Researcher: The target is a helicase helix-turn-helix domain-containing protein from Loigolactobacillus, possibly just one domain of it: MADYFYLLILFDQQQWRRPLALKALLKGRRTVSNLYAGLDYGLLSLYQLLPHLPAEKFEQALRQLVEAGLIAQQGRQARLTVAGQKAKVAANKQLFLPQHYAGLKFQNSREFIARLFLVTQASSELKKHNRHYFPLAVAWSTQQAVKNWLRQQNAQTLVSQLHQEWYLLFATLPQWQADYYSQFLLGHQVQPASTQQADHWFAWSSLTGELVRQDTVHWFLQQVTAAPEQFPLLTSLWQPLATGPLGTSAAQTMTLCQQGLSLTEISRQRRIKQNTLKEHLLEAAILLPDFPFDHYLTASTRRQLTTIFADQPLATWKFSQLAATDLSFFDYRLFQIQKRKAHD

The starting minibinder is: MRRRFSPADLYRLAERRGLARFFAPDPSGRPRRSRPLSPSEQRTFARGLRELFREYGIDPDDPIVRRLIDRMARTGIPSALRELVLYLQFEAA

Backbone model:
Amino acid sequence: MADYFYLLILFDQQQWRRPLALKALLKGRRTVSNLYAGLDYGLLSLYQLLPHLPAEKFEQALRQLVEAGLIAQQGRQARLTVAGQKAKVAANKQLFLPQHYAGLKFQNSREFIARLFLVTQASSELKKHNRHYFPLAVAWSTQQAVKNWLRQQNAQTLVSQLHQEWYLLFATLPQWQADYYSQFLLGHQVQPASTQQADHWFAWSSLTGELVRQDTVHWFLQQVTAAPEQFPLLTSLWQPLATGPLGTSAAQTMTLCQQGLSLTEISRQRRIKQNTLKEHLLEAAILLPDFPFDHYLTASTRRQLTTIFADQPLATWKFSQLAATDLSFFDYRLFQIQKRKAHD
Amino acid sequence: MRRRFSPADLYRLAERRGLARFFAPDPSGRPRRSRPLSPSEQRTFARGLRELFREYGIDPDDPIVRRLIDRMARTGIPSALRELVLYLQFEAA
């Protein structure tokens, strides 16, 4: 099955969706508009799955599906045709689809695995008493982080403990996935296969291989975070990289909000415009399961919005319907987010 | 600076012998269409694996390595690859 059939997974037969919003979500664009689309389509988990996806590749794949009669386009929106829905069912059975990938939860997973491979190389060379090896080619900051981490470890137990933790991780995978992923380990006696070689050997595309690798690392992080006492080394490697789902600046805004500061106070203290702070709040409203909507939408505001939109379907709401009111775009968007999350 | 063994070397051996398609699993779990190797083909591939490991200084007569060679020849390279790599990485002398 050709790689462009992967796009069928992103579309729906009943719901019109914006292809540009889907592309932005896959690439990791964090605008409120794109995050809301991800929420509305139920695809937020795919955030930053393909950060290097060439725009022309996405557009070409979309054209191929339209030409094949599998996707119907109308303006800037698209949906599956009846034939497209059948092809999506077939694609679900034949293509590898990520099962564990959680891009907003494990945002630093690429740095984590780079550190883990370098630690694995270093541990293998230590076992052989070799101090004259060429370390894995990674960023200098990654090398420094690993060097500092290694200094904190017990050299007498590092190798055996790291072996145990790798064994436990691979034991949680299907045999084919553990065998595939093990090809990338580096050590004194073992050079890794390239991703090109491994994907060729497993008879799948480079896109499928990327999805398998990302899903595997996210599964590893789920295991480590669920049972940290079974993974003391991996936990210590992950902890400095762990973040919440928010971007760094939005997370700082929310911390100050939780301390009781007003948006005016935060704006002054951080020297950030209030419109930017409102965008941070909207990002938090989309991404945090326990966002305090009642703190930012008064009962009066909520009543006005409820009256104006009444039984109108959420998909048909327009900000222009508030033109006769003093309600802001922030009020509108926050209410829209609340209603969308209440439907789930 | 001796060249190290890579899993890619197993693939090159299989490709040179026209066997690569018999060793790739289907990620969906569906059965492969190609036939399994005959006992003669298994012995020939196992011999090739032993020669390959000797070239890299990996003892093919090590009981663990020997068992993994036999499994790869019988069932396919992916069936033993994780165990081989972990053994070489952490346990082999």

Modeller: Nothing here is measured: the structures are predicted, and each effect is judged by a model's interface score.

Researcher: The first mutant combines Arg4Pro and Pro25Val in the binder's loops. Arg4 hydrogen-bonds to the target's Gly187 backbone and lies along residues 189–191, while Pro25 meets target Trp176 and Phe202. What happens?

Modeller: Predicted binding is far weaker, so the starting design remains the reference. No reliable pose emerges, and the two changes cannot be separated.

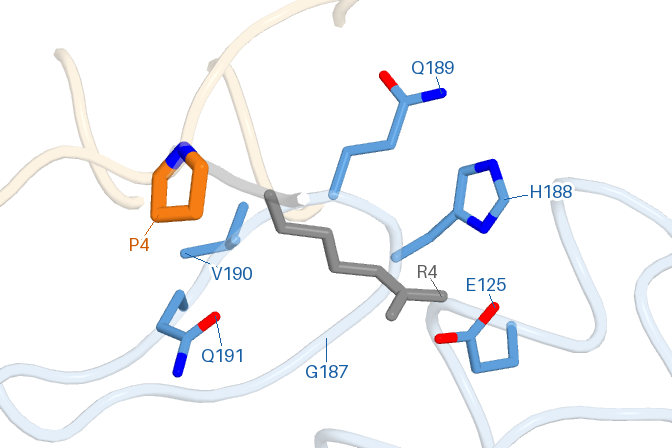
Arg4Pro near target Gly187 and Gln189, with the old side chain gray, the new one orange and target residues blue. Here and below, any dashes link polar atoms that lie close in one sampled model; only those that persist from model to model count as bonds in the text.

Researcher: What about Leu81Gln with Leu86Asn, in the binder's helix 5? Leu81 rests on target Asp179 and Gln183, and Leu86 on Trp166 and Phe170.

Modeller: The modelled interface deteriorates sharply, and the binder's placement becomes uncertain. Polar amides probably replace leucine's hydrophobic packing poorly, though either change could be responsible.

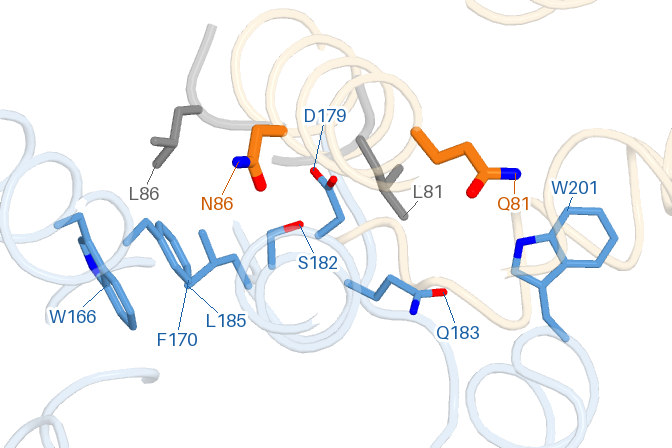
Leu81Gln and Leu86Asn, laid onto the earlier pose, near target Trp166, Phe170, Asp179 and Gln183.

Researcher: And Arg4Gln alone, where arginine follows the target's 187–191 loop?

Modeller: It underperforms in silico. Glutamine keeps the Gly187 hydrogen bond but loses Val190, and the binder's Glu15, Pro25 and Pro27 also shed contacts. Arginine's length or charge may help hold the binder in position.

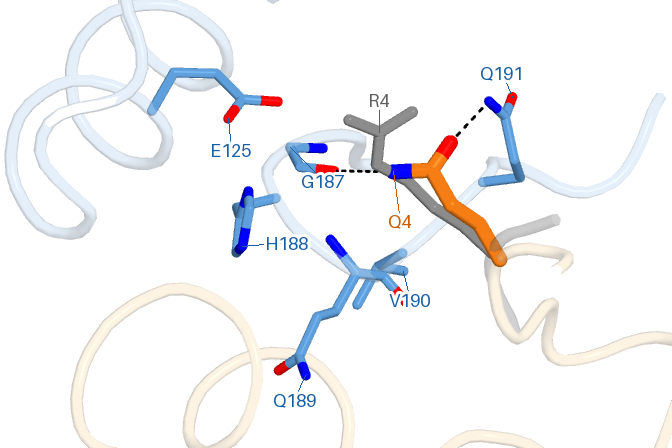
Arg4Gln beside target Gly187, Gln189, Val190 and Gln191.

Researcher: Next is Pro7Val with Phe90Ile. Pro7, in helix 1, touches target Gln183; Phe90, in helix 5, sits among Val159, Leu162, His163 and Trp166.

Modeller: This mutant is far inferior by the score and has no trustworthy pose. Losing the well-packed ring is a plausible cause, but Pro7Val may contribute.

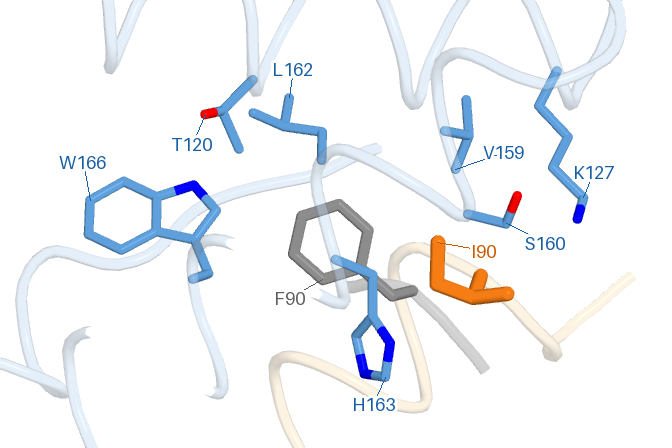
Phe90Ile near target Val159, Leu162, His163 and Trp166.

Researcher: Suppose Phe90Ile is paired with Ser79Ile, whose serine makes a backbone hydrogen bond with target Gln175?

Modeller: That is predicted to impair binding greatly. Ile79 only grazes the target, and Ile90 keeps just His163 of the ring's partners. Isoleucine may be too short for that pocket, but neither change is isolated.

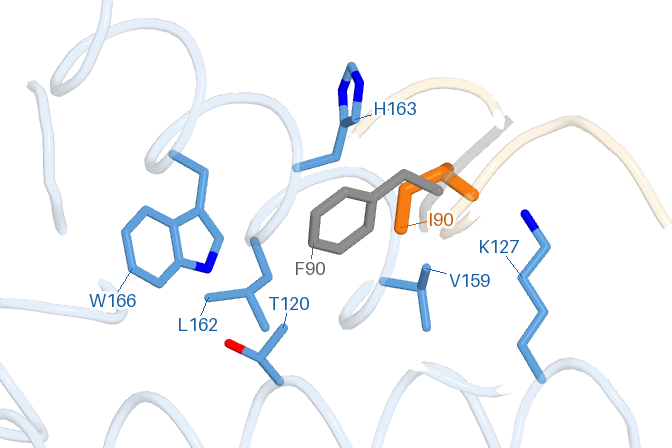
Phe90Ile with target Val159, Leu162, His163 and Trp166.

Researcher: How does Pro25Val fare alone, replacing the proline against target Trp176 and Phe202?

Modeller: Predicted binding is much weaker, with no dependable pose to inspect. In this sequence context, proline's rigidity may help present the binder's loop to those rings.

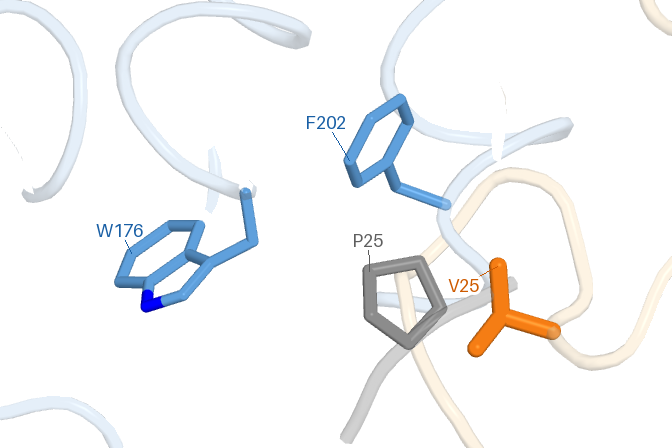
Pro25Val, laid onto the earlier pose, beside target Trp176 and Phe202.

Researcher: What of Leu86Arg, at the leucine lying on target Trp166 and Phe170?

Modeller: It underperforms badly in silico. Arginine leaves both rings for target Tyr167, and the binder's Ser79 and Arg82 lose backbone hydrogen bonds. A long, charged side chain seems ill suited to this aromatic patch.

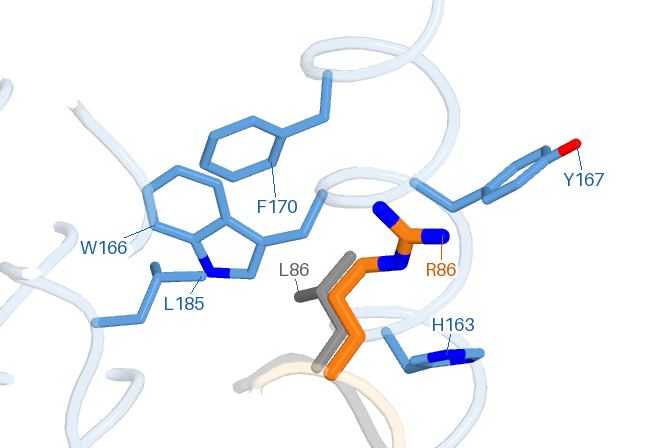
Leu86Arg near target Trp166, Tyr167 and Phe170.

Researcher: And Phe90Met, in the pocket lined by target Val159, Leu162, His163 and Trp166?

Modeller: The modelled interface deteriorates severely. Methionine reaches target Ser160 and bonds to Lys127 through its backbone, but loses Leu162 and Trp166. Hydrophobicity alone appears insufficient; a flat, rigid ring probably fits better.

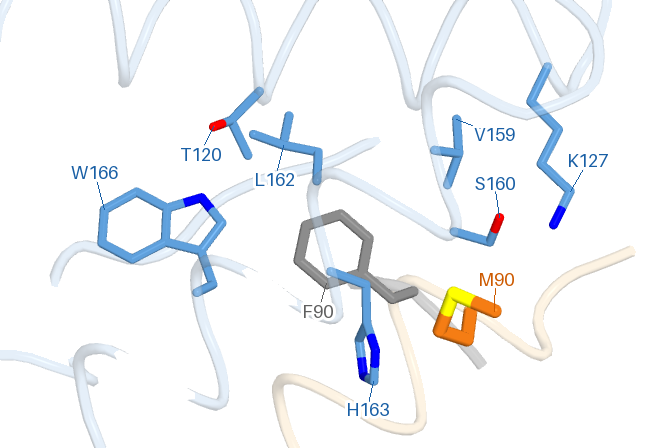
Phe90Met among target Lys127, Val159, Ser160, His163 and Trp166.

Researcher: Now Gln89Leu, in helix 5. The glutamine touches target Thr120 and hydrogen-bonds with Ser124 and the backbone of Leu186 and Gly187.

Modeller: This is predicted to improve binding, and becomes the reference. Leucine keeps its backbone bond to Ser124 and nestles against Leu185, Leu186, Gly187 and Val190. Burying a nonpolar group there likely outweighs the lost side-chain hydrogen bonds.

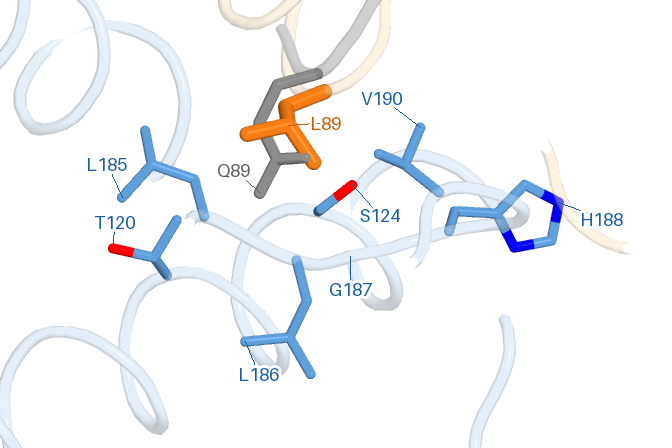
Gln89Leu with target Ser124, Leu185, Leu186, Gly187 and Val190.

Researcher: What does Arg12Lys do in helix 1, where arginine only brushes target Gln197?

Modeller: Predicted binding is essentially unchanged, so the reference stands. Lysine merely skims Gln197 and Trp201, as suits a conservative swap at the rim.

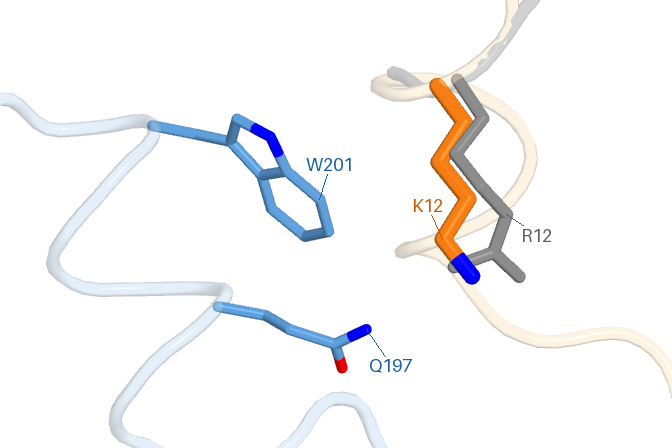
Arg12Lys near target Gln197 and Trp201.

Researcher: Consider Arg82Asn with Phe90Tyr. Arg82, in helix 5, packs against target Phe170 and Ala178, forms a salt bridge with Asp179, and makes backbone bonds with Asp179 and Ser182. Phe90 now contacts Leu162, His163 and Trp166.

Modeller: The pair is inferior by the score. Asn82 hydrogen-bonds to Asp179 but loses the salt bridge and the Ser182 bond, while Tyr90 hydrogen-bonds to target Ser123 and leaves Leu162 and Trp166. This mutant alone cannot assign the cost.

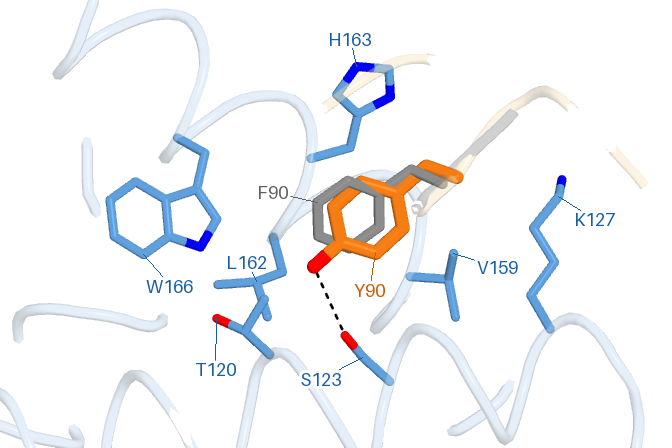
Phe90Tyr near target Ser123, Val159, His163 and Trp166.

Researcher: Then what about Phe90Tyr by itself, in that same pocket?

Modeller: It performs about equally in silico and is not kept. Tyrosine touches target Val159 and His163 and loses Leu162 and Trp166, so the contacts do not explain the tolerance, though the retained ring may. That points to Arg82Asn as the likelier liability in the pair.

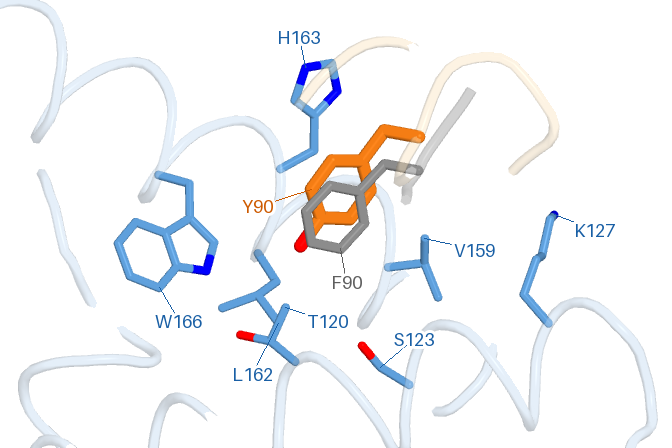
Phe90Tyr beside target Val159, Leu162, His163 and Trp166.

Researcher: And Leu81His, where leucine leans on target Asp179 and Gln183 and bonds to Asp179 through its backbone?

Modeller: Predicted binding is weaker. Histidine retains only Gln183, and the binder's neighbouring Ser79, Arg82 and Val85 lose contacts too. Its stiffer, more polar side chain may unseat this end of the helix.

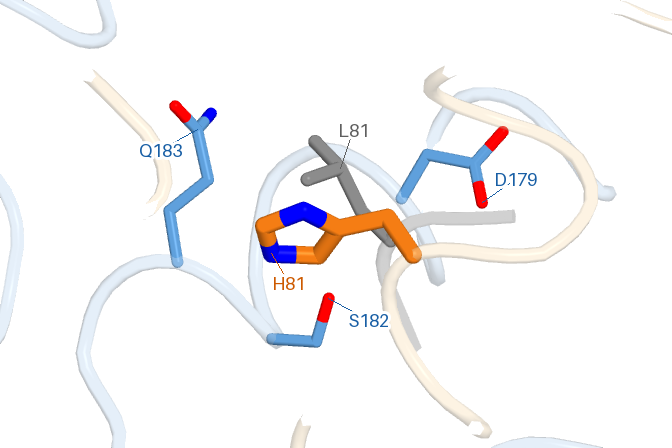
Leu81His near target Asp179, Ser182 and Gln183.

Researcher: What about Tyr11Trp with Pro25Val? Tyr11, in helix 1, rests on target Trp201; in the current reference, Pro25 only grazes Ala203.

Modeller: The modelled interface improves, and both changes join Leu89 in the reference. Trp11 keeps Trp201 and adds a hydrogen bond to Gln183, while Val25 meets Phe202. The indole offers both a broad face and a donor, which may help, but neither change can take sole credit. Pro25Val was very costly in the starting design, so its effect seems to depend on context.

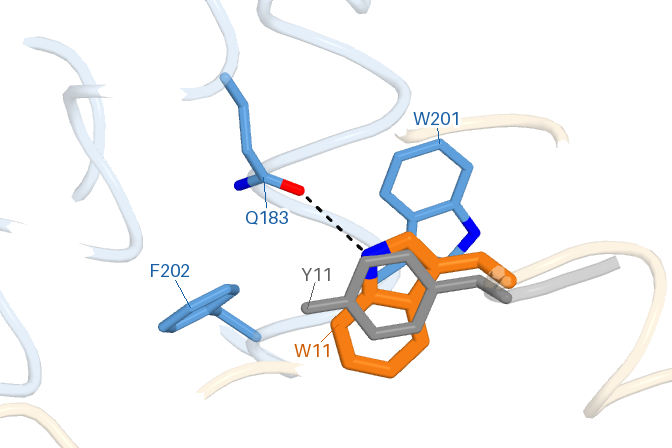
Tyr11Trp with target Gln183, Trp201 and Phe202.

Researcher: Next come Arg82Gln and Ala93Asn. Arg82 has its salt bridge to target Asp179, and the terminal Ala93 makes a backbone bond with Lys128.

Modeller: The mutant is far inferior by the score. Gln82 still packs but cannot form the salt bridge, Asn93 hardly reaches Lys128, and binder Arg4 loses a salt bridge to target Glu125. This fits a preference for positive charge at 82, without isolating it.

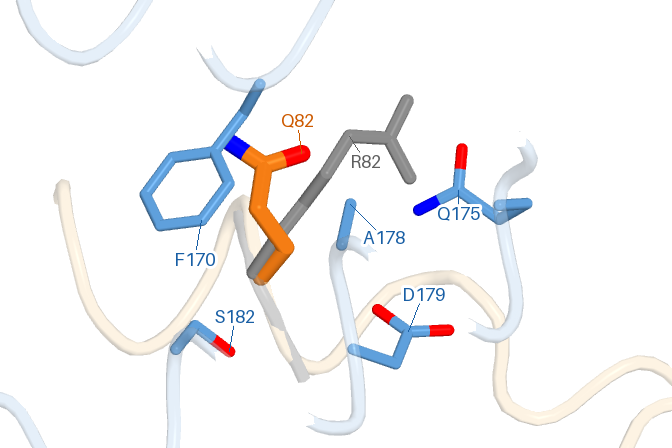
Arg82Gln near target Phe170, Ala178, Asp179 and Ser182.

Researcher: How about Pro27Ile? This loop proline touches target Phe96 and Trp204, and its backbone bonds to Trp176.

Modeller: The modelled interface is comparable, and proline stays. Isoleucine loses the hydrogen bond but covers the same rings, suggesting that nonpolar contact is enough here.

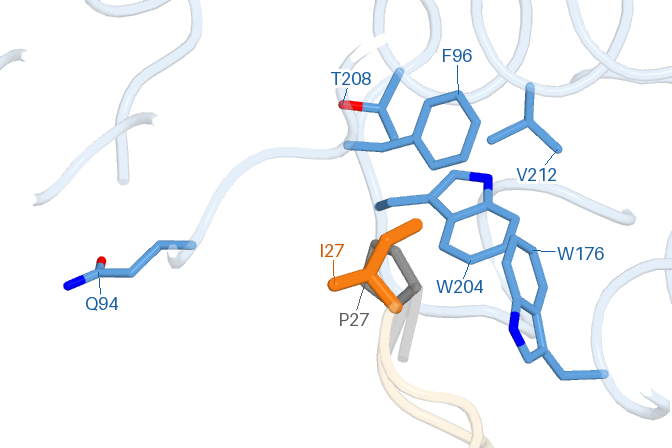
Pro27Ile beside target Phe96, Trp176 and Trp204.

Researcher: And Ala24Leu, at a loop alanine only just reaching target Trp201 and Ala203?

Modeller: Predicted binding hardly moves, so it is not adopted. Leucine does settle against Trp201, but extra contact at this edge apparently adds little.

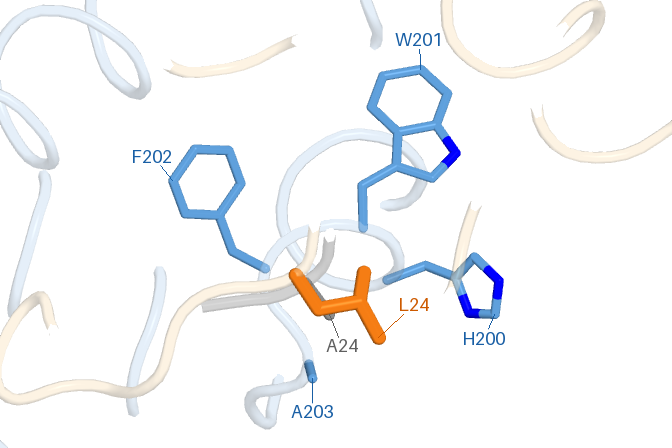
Ala24Leu near target Trp201 and Ala203.

Researcher: Which design is best overall?

Modeller: The one carrying Tyr11Trp, Pro25Val and Gln89Leu, which far outperforms the start in silico and has a confidently predicted interface: MRRRFSPADLWRLAERRGLARFFAVDPSGRPRRSRPLSPSEQRTFARGLRELFREYGIDPDDPIVRRLIDRMARTGIPSALRELVLYLLFEAA

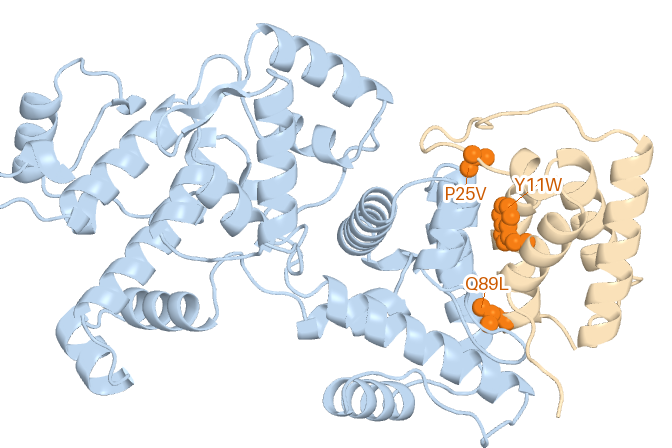
The final complex, with the target pale blue, the binder pale orange and the changed side chains as orange spheres.

Researcher: So what does this target want from a binder?

Modeller: The predictions favor a largely hydrophobic face on helix 5: leucine at 81 against target Asp179 and Gln183, leucine at 86 on Trp166 and Phe170, leucine at 89 beside Leu185 and Val190, and an aromatic ring at 90 by His163. They also favor arginine at 4, along the target's 187–191 loop and near Glu125, and probably at 82, opposite Asp179. Trp11 and Val25 are supported only together, with Leu89 present. Binder positions 12, 24 and 27 tolerate the swaps tried.

The predictions argue against polar or charged replacements at 81 and 86, giving up the ring at 90, trading the arginines at 4 and 82 for neutral residues, and assuming that a loop change behaves alike in every background.